Designing a minibinder against an Endozoicomonas DUF1579 protein

The target is a DUF1579 family protein from Endozoicomonas, possibly a single domain of it.

Target sequence: MLWQNVLRTFVGEFRVQSHIYRDNEKCTFPGVQTGALVNNGRGVMAQYIANSAEAEPVRMQGMLTYNSSKSRFECAWAGSNVEGIVYYHGQLENEKLVLSQATSDSDRRVMTTEFLDDDHFNVLLNPGMTFPDYQSVSEFSRL

Its binding site consists mostly of strands, bordered by loops, and mixes hydrophobic and polar side chains. The binder is a helical minibinder of 65 residues.

Starting sequence: MSADLEGMTADQLIDYGFRLLREAKRLREENGPDDEEAKRLERIARQAAQQAQFYLMLGDDARDR

A model of the two together, with the target as the first chain:
Amino acid sequence: MLWQNVLRTFVGEFRVQSHIYRDNEKCTFPGVQTGALVNNGRGVMAQYIANSAEAEPVRMQGMLTYNSSKSRFECAWAGSNVEGIVYYHGQLENEKLVLSQATSDSDRRVMTTEFLDDDHFNVLLNPGMTFPDYQSVSEFSRL
Amino acid sequence: MSADLEGMTADQLIDYGFRLLREAKRLREENGPDDEEAKRLERIARQAAQQAQFYLMLGDDARDR
Repeated sequence: MLWQNVLRTFVGEFRVQSHIYRDNEKCTFPGVQTGALVNNGRGVMAQYIANSAEAEPVRMQGMLTYNSSKSRFECAWAGSNVEGIVYYHGQLENEKLVLSQATSDSDRRVMTTEFLDDDHFNVLLNPGMTFPDYQSVSEFSRL
Repeated sequence: MSADLEGMTADQLIDYGFRLLREAKRLREENGPDDEEAKRLERIARQAAQQAQFYLMLGDDARDR
């Protein structure tokens, strides 16, 4: 899969359904994500918005790029209710986009994107040893 | 973010959210599927889960100041 095709998959507007699992329990919440090509098609700028009728929307912004000199994907995320920016980088592995947190710590978060078709993908977040009992899955459907 | 959720870690948020979901289930079983308090608890649980997802993705130290 060409890296340009990977970036274009994230372009558009998506309904997102997110699930957080612990043991046999699941909590599900909705969101919307938009993505647009930037940097002459070498990157995607994304905004994720979780909607709530009784609270301020929770917003995250991210950028996903392909670094040709290092032959890897690079990603950064920030959010409205948190401080700082988190960086991820990685590769396609078995046709999945595997992004690992860019940190010196051995306890890394990993985001894995499974591409189902041009209009559907899932993002699995493995949050490292800090939260060993949790898993998060977000299901994206192009609008 | 609700004042009830302020200061919680991701682990506390998820634990709180699941406790609220279990209580909502009990209320629906006792009072019927349209119980208004159950709906309120479920809404709070979703808010807790949304905030916890941020911490799971960005790191729990993004909460500390």

All structures and outcomes here are computed, and none is measured in an assay. Each candidate makes one or two replacements in the best binder so far, called the working design, and is compared with it.

The first candidate is Q53W, in helix 2. The binder's Q53 rests against target F29 and hydrogen-bonds to S136. With Q53W in the binder, predicted affinity falls. The tryptophan keeps both partners and adds target I20, Y48 and M60, so lost contacts at this position are not the explanation. The large ring may be awkward in a partly polar spot.

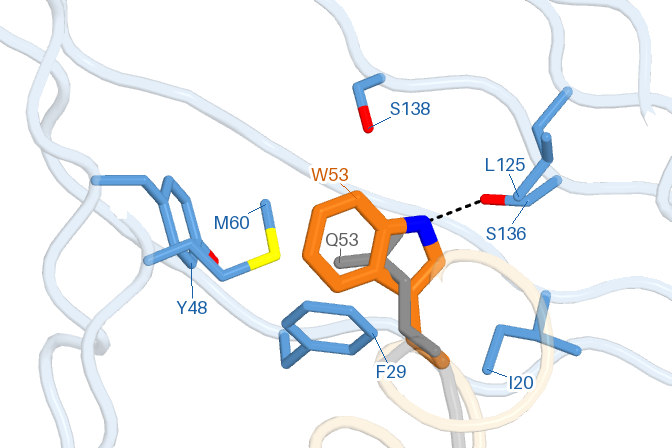
Q53W near target I20, F29, Y48, M60 and S136, with the old side chain gray, the new one orange and target residues blue. Here and below, any dashes link polar atoms that lie close in one sampled model; the text follows the consensus of the predictions, so the two can differ.

G59V alters the loop after helix 2, where the glycine only grazes target R109. The binder carrying it underperforms the working design in predicted binding. The valine reaches target V82, and its backbone hydrogen-bonds to R109. Glycine allows backbone angles that valine resists, so strain in the turn could outweigh these gains.

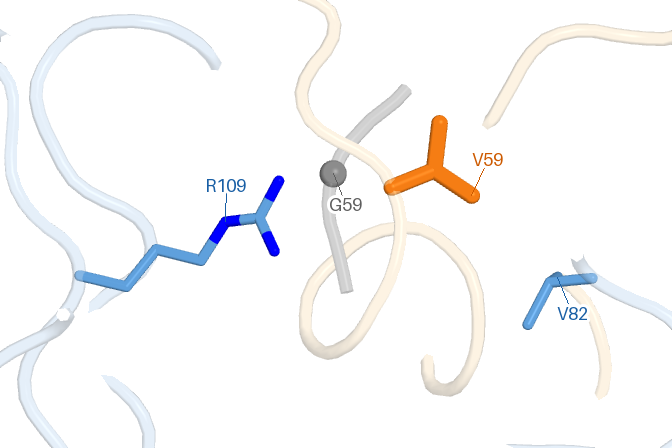
G59V with target V82 and R109.

D15Y replaces an aspartate in helix 1 that forms a salt bridge with target R22. Computed affinity decreases relative to the working design. The tyrosine hardly reaches that arginine, and losing the charge pair is the likely cost.

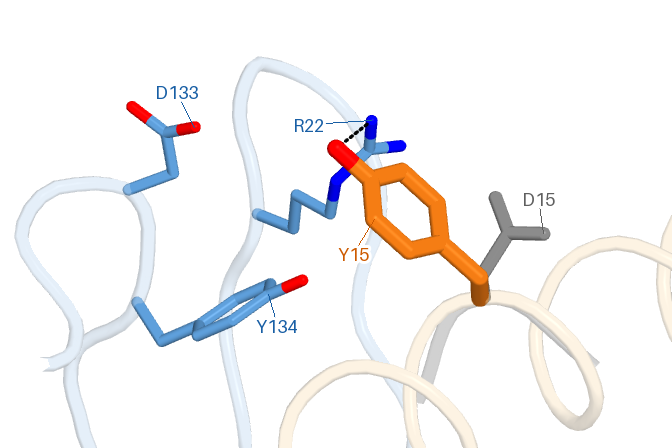
D15Y with target R22, D133 and Y134.

The next candidate combines Y55R and R65Y. Binder Y55, in helix 2, lies against target V82, and the terminal R65 brushes target E83. This variant is a weaker predicted binder. The new arginine only skims target N81 and R109, and the new tyrosine finds no lasting partner. Lost packing on V82 may matter, though the two effects cannot be separated.

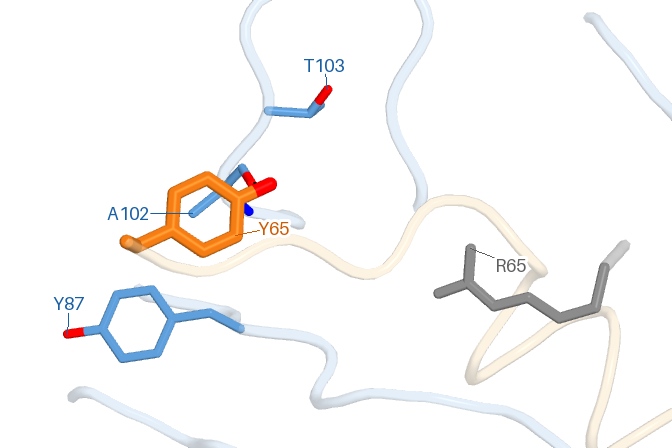
R65Y with target Y87, A102 and T103, the old binder overlaid on the new pose.

Q50I and Y55W both fall in helix 2, where Q50 touches target F29 and A50, and Y55 touches V82. When both go in, modelled affinity drops. The isoleucine adds target S52 and V58, while the tryptophan leaves V82 and makes a backbone hydrogen bond to R109. Crowding at position 50 or the lost V82 contact could be responsible.

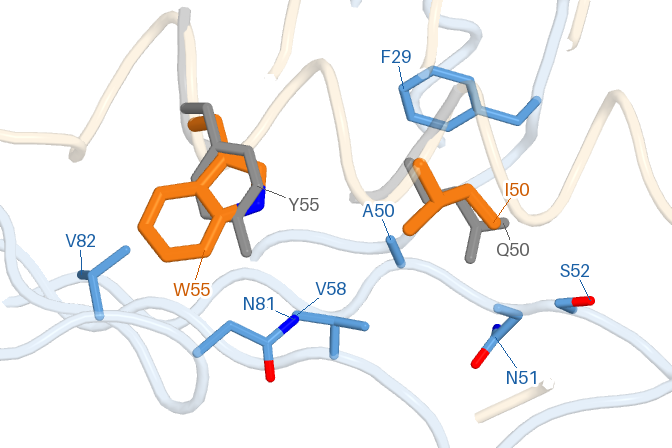
Q50I and Y55W with target F29, A50, S52, V58 and V82.

F54M changes a helix 2 residue that sits on target V58, M60, N81 and V82. This candidate is predicted to outperform the working design and takes its place. The methionine keeps those partners and adds target G79, while binder L56 gains target Y134 and binder L58 gains A78. Removing the rigid ring probably lets this end of the helix settle better.

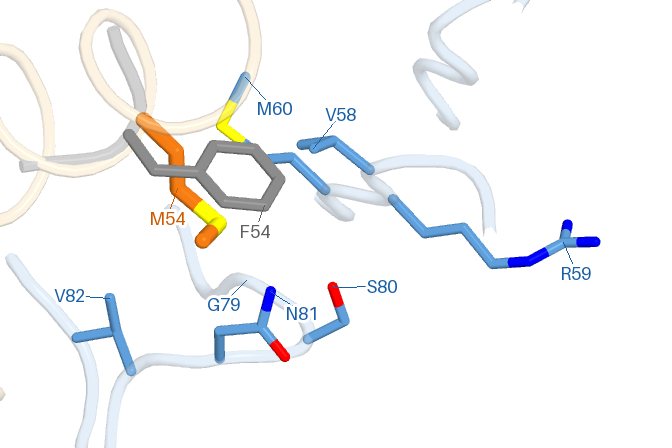
F54M with target V58, M60, G79, N81 and V82.

D11A comes with L58E. Binder D11, in helix 1, packs and hydrogen-bonds with target Y134, and L58, in helix 2, nestles among target M60, W77, A78, V82 and V86. Computed affinity is lower than that of the working design. The alanine loses Y134. The glutamate retains only V82 and gains a backbone hydrogen bond to target Q101. A charge is probably ill suited to this hydrophobic patch, but either replacement could account for the decline.

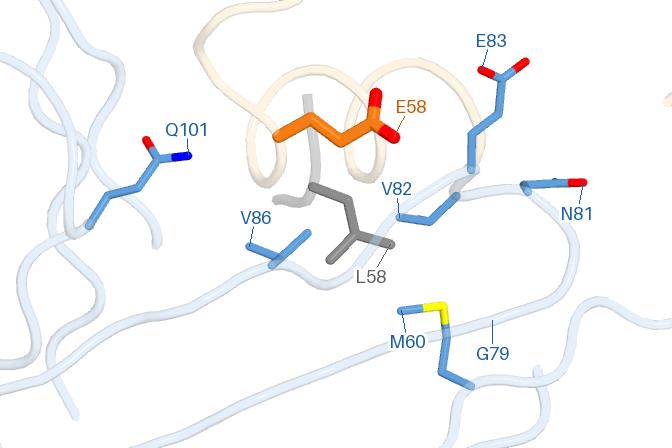
L58E with target M60, V82, V86 and Q101.

F18Y is paired with L56M. Binder F18, in helix 1, covers target R22, E25, K26 and C27. L56, in helix 2, touches target P127, F131 and Y134, with a backbone hydrogen bond to R109. The variant is expected to bind more weakly. The methionine keeps its partners and adds target I20, but the tyrosine loses K26, and binder L21 comes off target C27. The added hydroxyl may unsettle helix 1, although it is not tested alone.

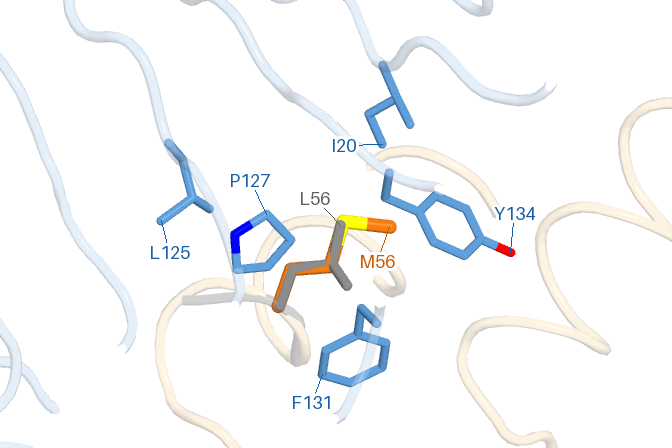
L56M with target I20, L125, P127, F131 and Y134.

R43N and M54N put two asparagines in helix 2. Binder R43 forms a salt bridge with target E54, and binder M54 contacts target V58, M60, G79, N81 and V82. With these replacements, predicted affinity falls sharply. N43 holds target E54 by a hydrogen bond instead, and N54 touches only M60. A weakened charge interaction, a polar amide on a hydrophobic surface and asparagine's poor helix propensity could all contribute.

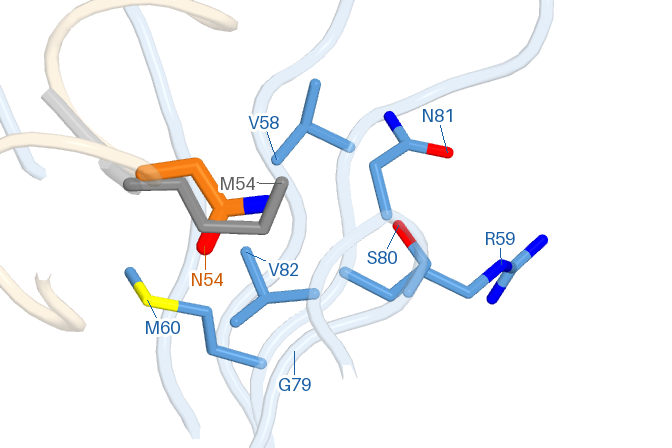
M54N with target V58, M60, G79, N81 and V82.

L56M returns alongside M57I. Binder L56 still sits by target P127, F131 and Y134, while M57 lies on M60, W77 and M111 and makes a backbone hydrogen bond to Y88. The pair surpasses the working design in predicted binding, and both are kept. M56 trades target F131 for L125, Q135 and S136, and I57 trades M111 for L125, with both backbone hydrogen bonds intact. Binder Q53 also gains a hydrogen bond to target S18. The neighbors appear to fit the strands better together; since L56M also occurs in a poorer candidate, its value may depend on its company.

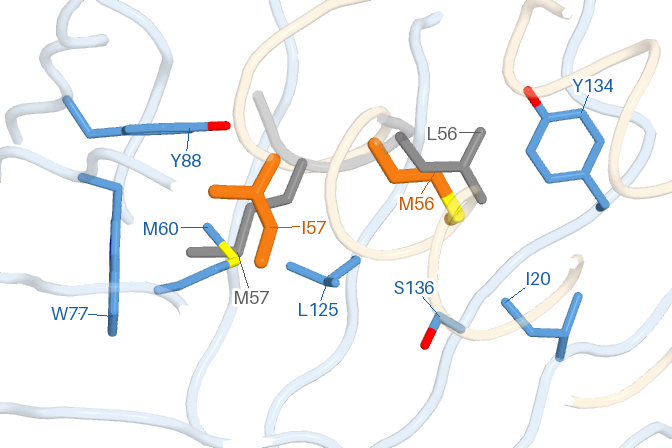
L56M and M57I with target M60, W77, Y88, L125, Y134 and S136.

D11W and R22L both alter helix 1. D11 hydrogen-bonds to target Y134, and the binder's R22 forms a salt bridge with target E25 while lying near the like charge of the target's own R22. Computed affinity decreases steeply. No reliable pose emerges, so the new contacts are unknown. Giving up both polar links plausibly costs more than relieving the repulsion returns.

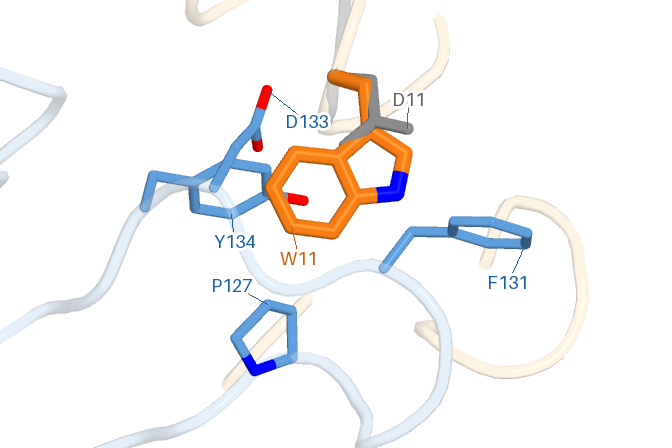
D11W, overlaid on the earlier design's pose, with target P127, F131, D133 and Y134.

The next candidate joins F18Y to Q47E. Binder F18 now spans target I20, R22, E25, K26 and C27, and Q47, in helix 2, is in faint contact with target E54 and A55. It is a much weaker predicted binder, and its placement on the target is uncertain. The glutamate might repel target E54. F18Y now appears in two poorer candidates, which casts suspicion on it without isolating it.

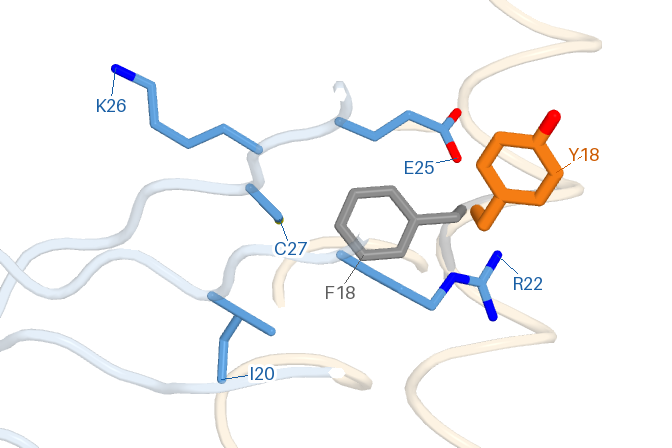
F18Y, overlaid on the earlier design's pose, with target I20, R22, E25, K26 and C27.

M54A shortens the binder side chain that currently touches target V58, M60 and V82. When it goes in, predicted affinity roughly holds, and the working design keeps M54. The alanine scarcely reaches V58 and M60, but binder Y55 picks up target V82 and binder Q51 hydrogen-bonds to N81. Neighbors may compensate, and the earlier gain from F54M may owe more to removing the ring than to methionine's own contacts.

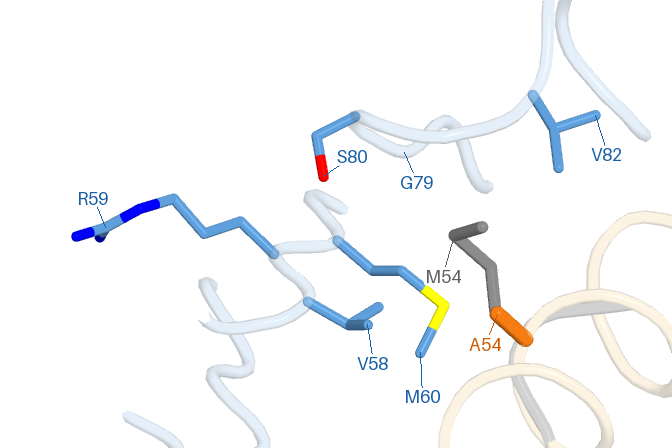
M54A with target V58, M60, G79 and V82.

Q50Y puts a ring where the binder's glutamine meets target F29 and A50. This candidate falls short of the working design in modelled binding. The tyrosine adds target Y48 and V58 and hydrogen-bonds to the V58 backbone, but binder M56 loses Q135 and S136. Bulk here may shift the helix at a cost farther along.

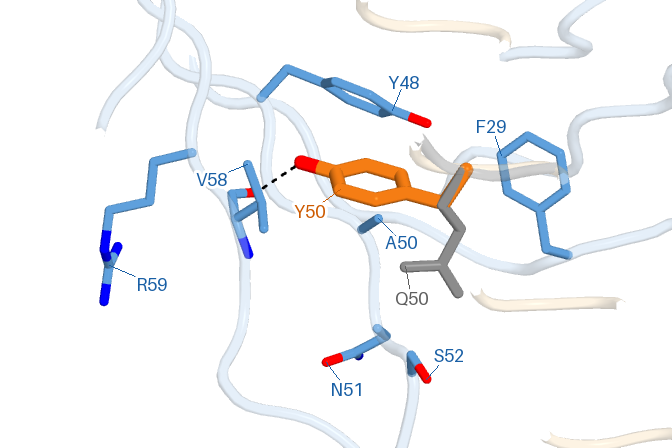
Q50Y with target F29, Y48, A50 and V58.

G17V is combined with L58M. Binder G17, in helix 1, has no consistent partner, and L58 contacts target M60, W77, A78 and V86. Computed affinity increases, and the pair enters the working design. The valine reaches target C27, while the methionine keeps the leucine's partners and extends to V82 and I85. Both add hydrophobic contact, and replacing a glycine may steady the helix, so the credit cannot be assigned to either alone.

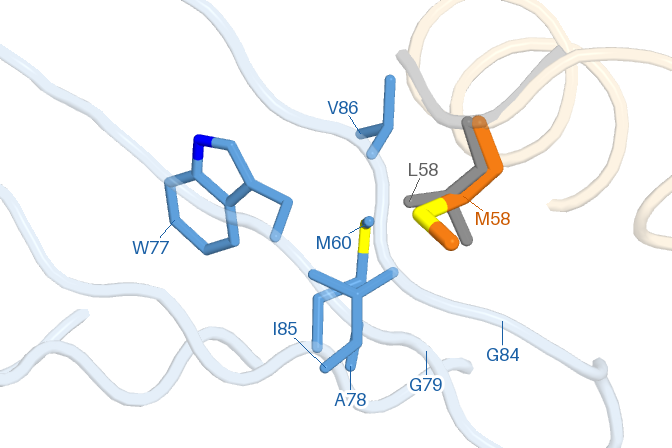
L58M with target M60, W77, A78, I85 and V86.

Q50A trims a binder glutamine that now touches target F29, A50, N51 and V58 and hydrogen-bonds to N51. The variant is a stronger predicted binder and becomes the working design. The alanine keeps just F29 and V58, and binder Q53 gains packing against target Y48. A small, helix-favoring residue probably allows a closer fit, consistent with the poorer results for tyrosine and, in a pair, isoleucine.

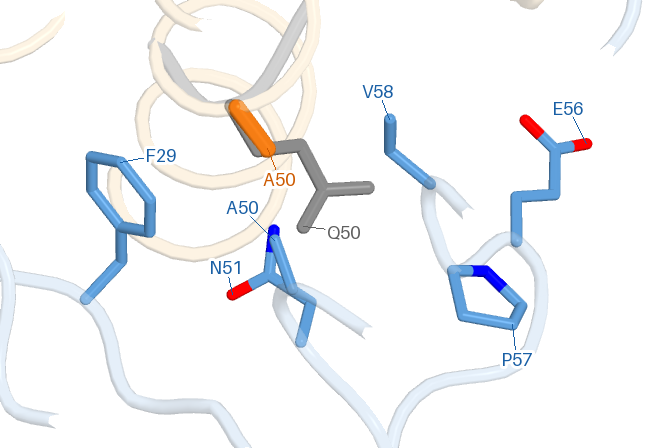
Q50A with target F29, A50, N51 and V58.

E23R reverses the charge of a helix 1 residue with no regular target contact. With it in the binder, predicted affinity is about unchanged, and it is not adopted. The arginine finds no partner either, which probably explains the indifference.

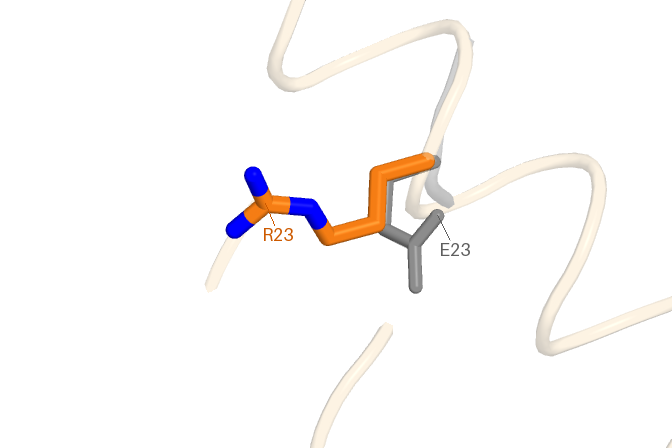
E23R, with no target residue near enough to be drawn.

The best design overall carries G17V, Q50A, F54M, L56M, M57I and L58M. It is predicted to bind far better than the starting design, and its interface is modelled with confidence.

Final sequence: MSADLEGMTADQLIDYVFRLLREAKRLREENGPDDEEAKRLERIARQAAAQAQMYMIMGDDARDR

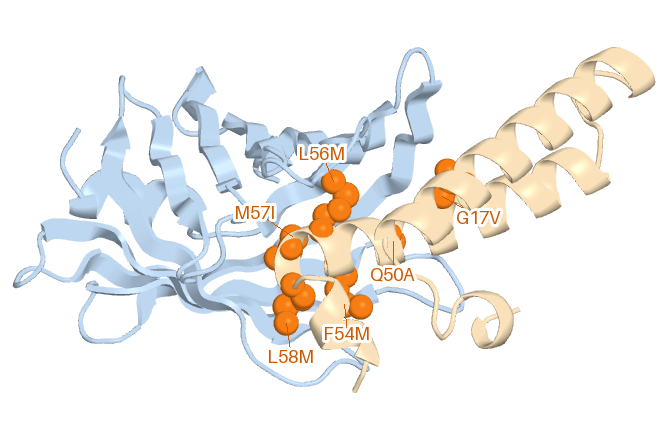
The final complex, with the target pale blue, the binder pale orange and side chains that differ from the start as orange spheres.

The predictions favor a hydrophobic end to helix 2. Binder I57 and M58 cover target M60 and W77, M56 lies along L125 and Y134, and the backbone at 56 and 57 hydrogen-bonds to target R109 and Y88. Position 54 accepts methionine or alanine, and position 50 does best with alanine against target F29 and V58. Binder 53 suits glutamine, which in the final model hydrogen-bonds to target S18, Y48, S136 and S138.

On helix 1, the predictions favor V17 and F18 over target C27, together with the polar links from binder D11 to target Y134, D15 to target R22, and binder R22 to target E25. They argue against aromatic rings at binder positions 15, 50, 53 and 54, and against valine in place of G59. On the less certain evidence of paired replacements, they also discourage asparagine at 54, glutamate at 58, tyrosine at 18, and arginine or tryptophan at 55.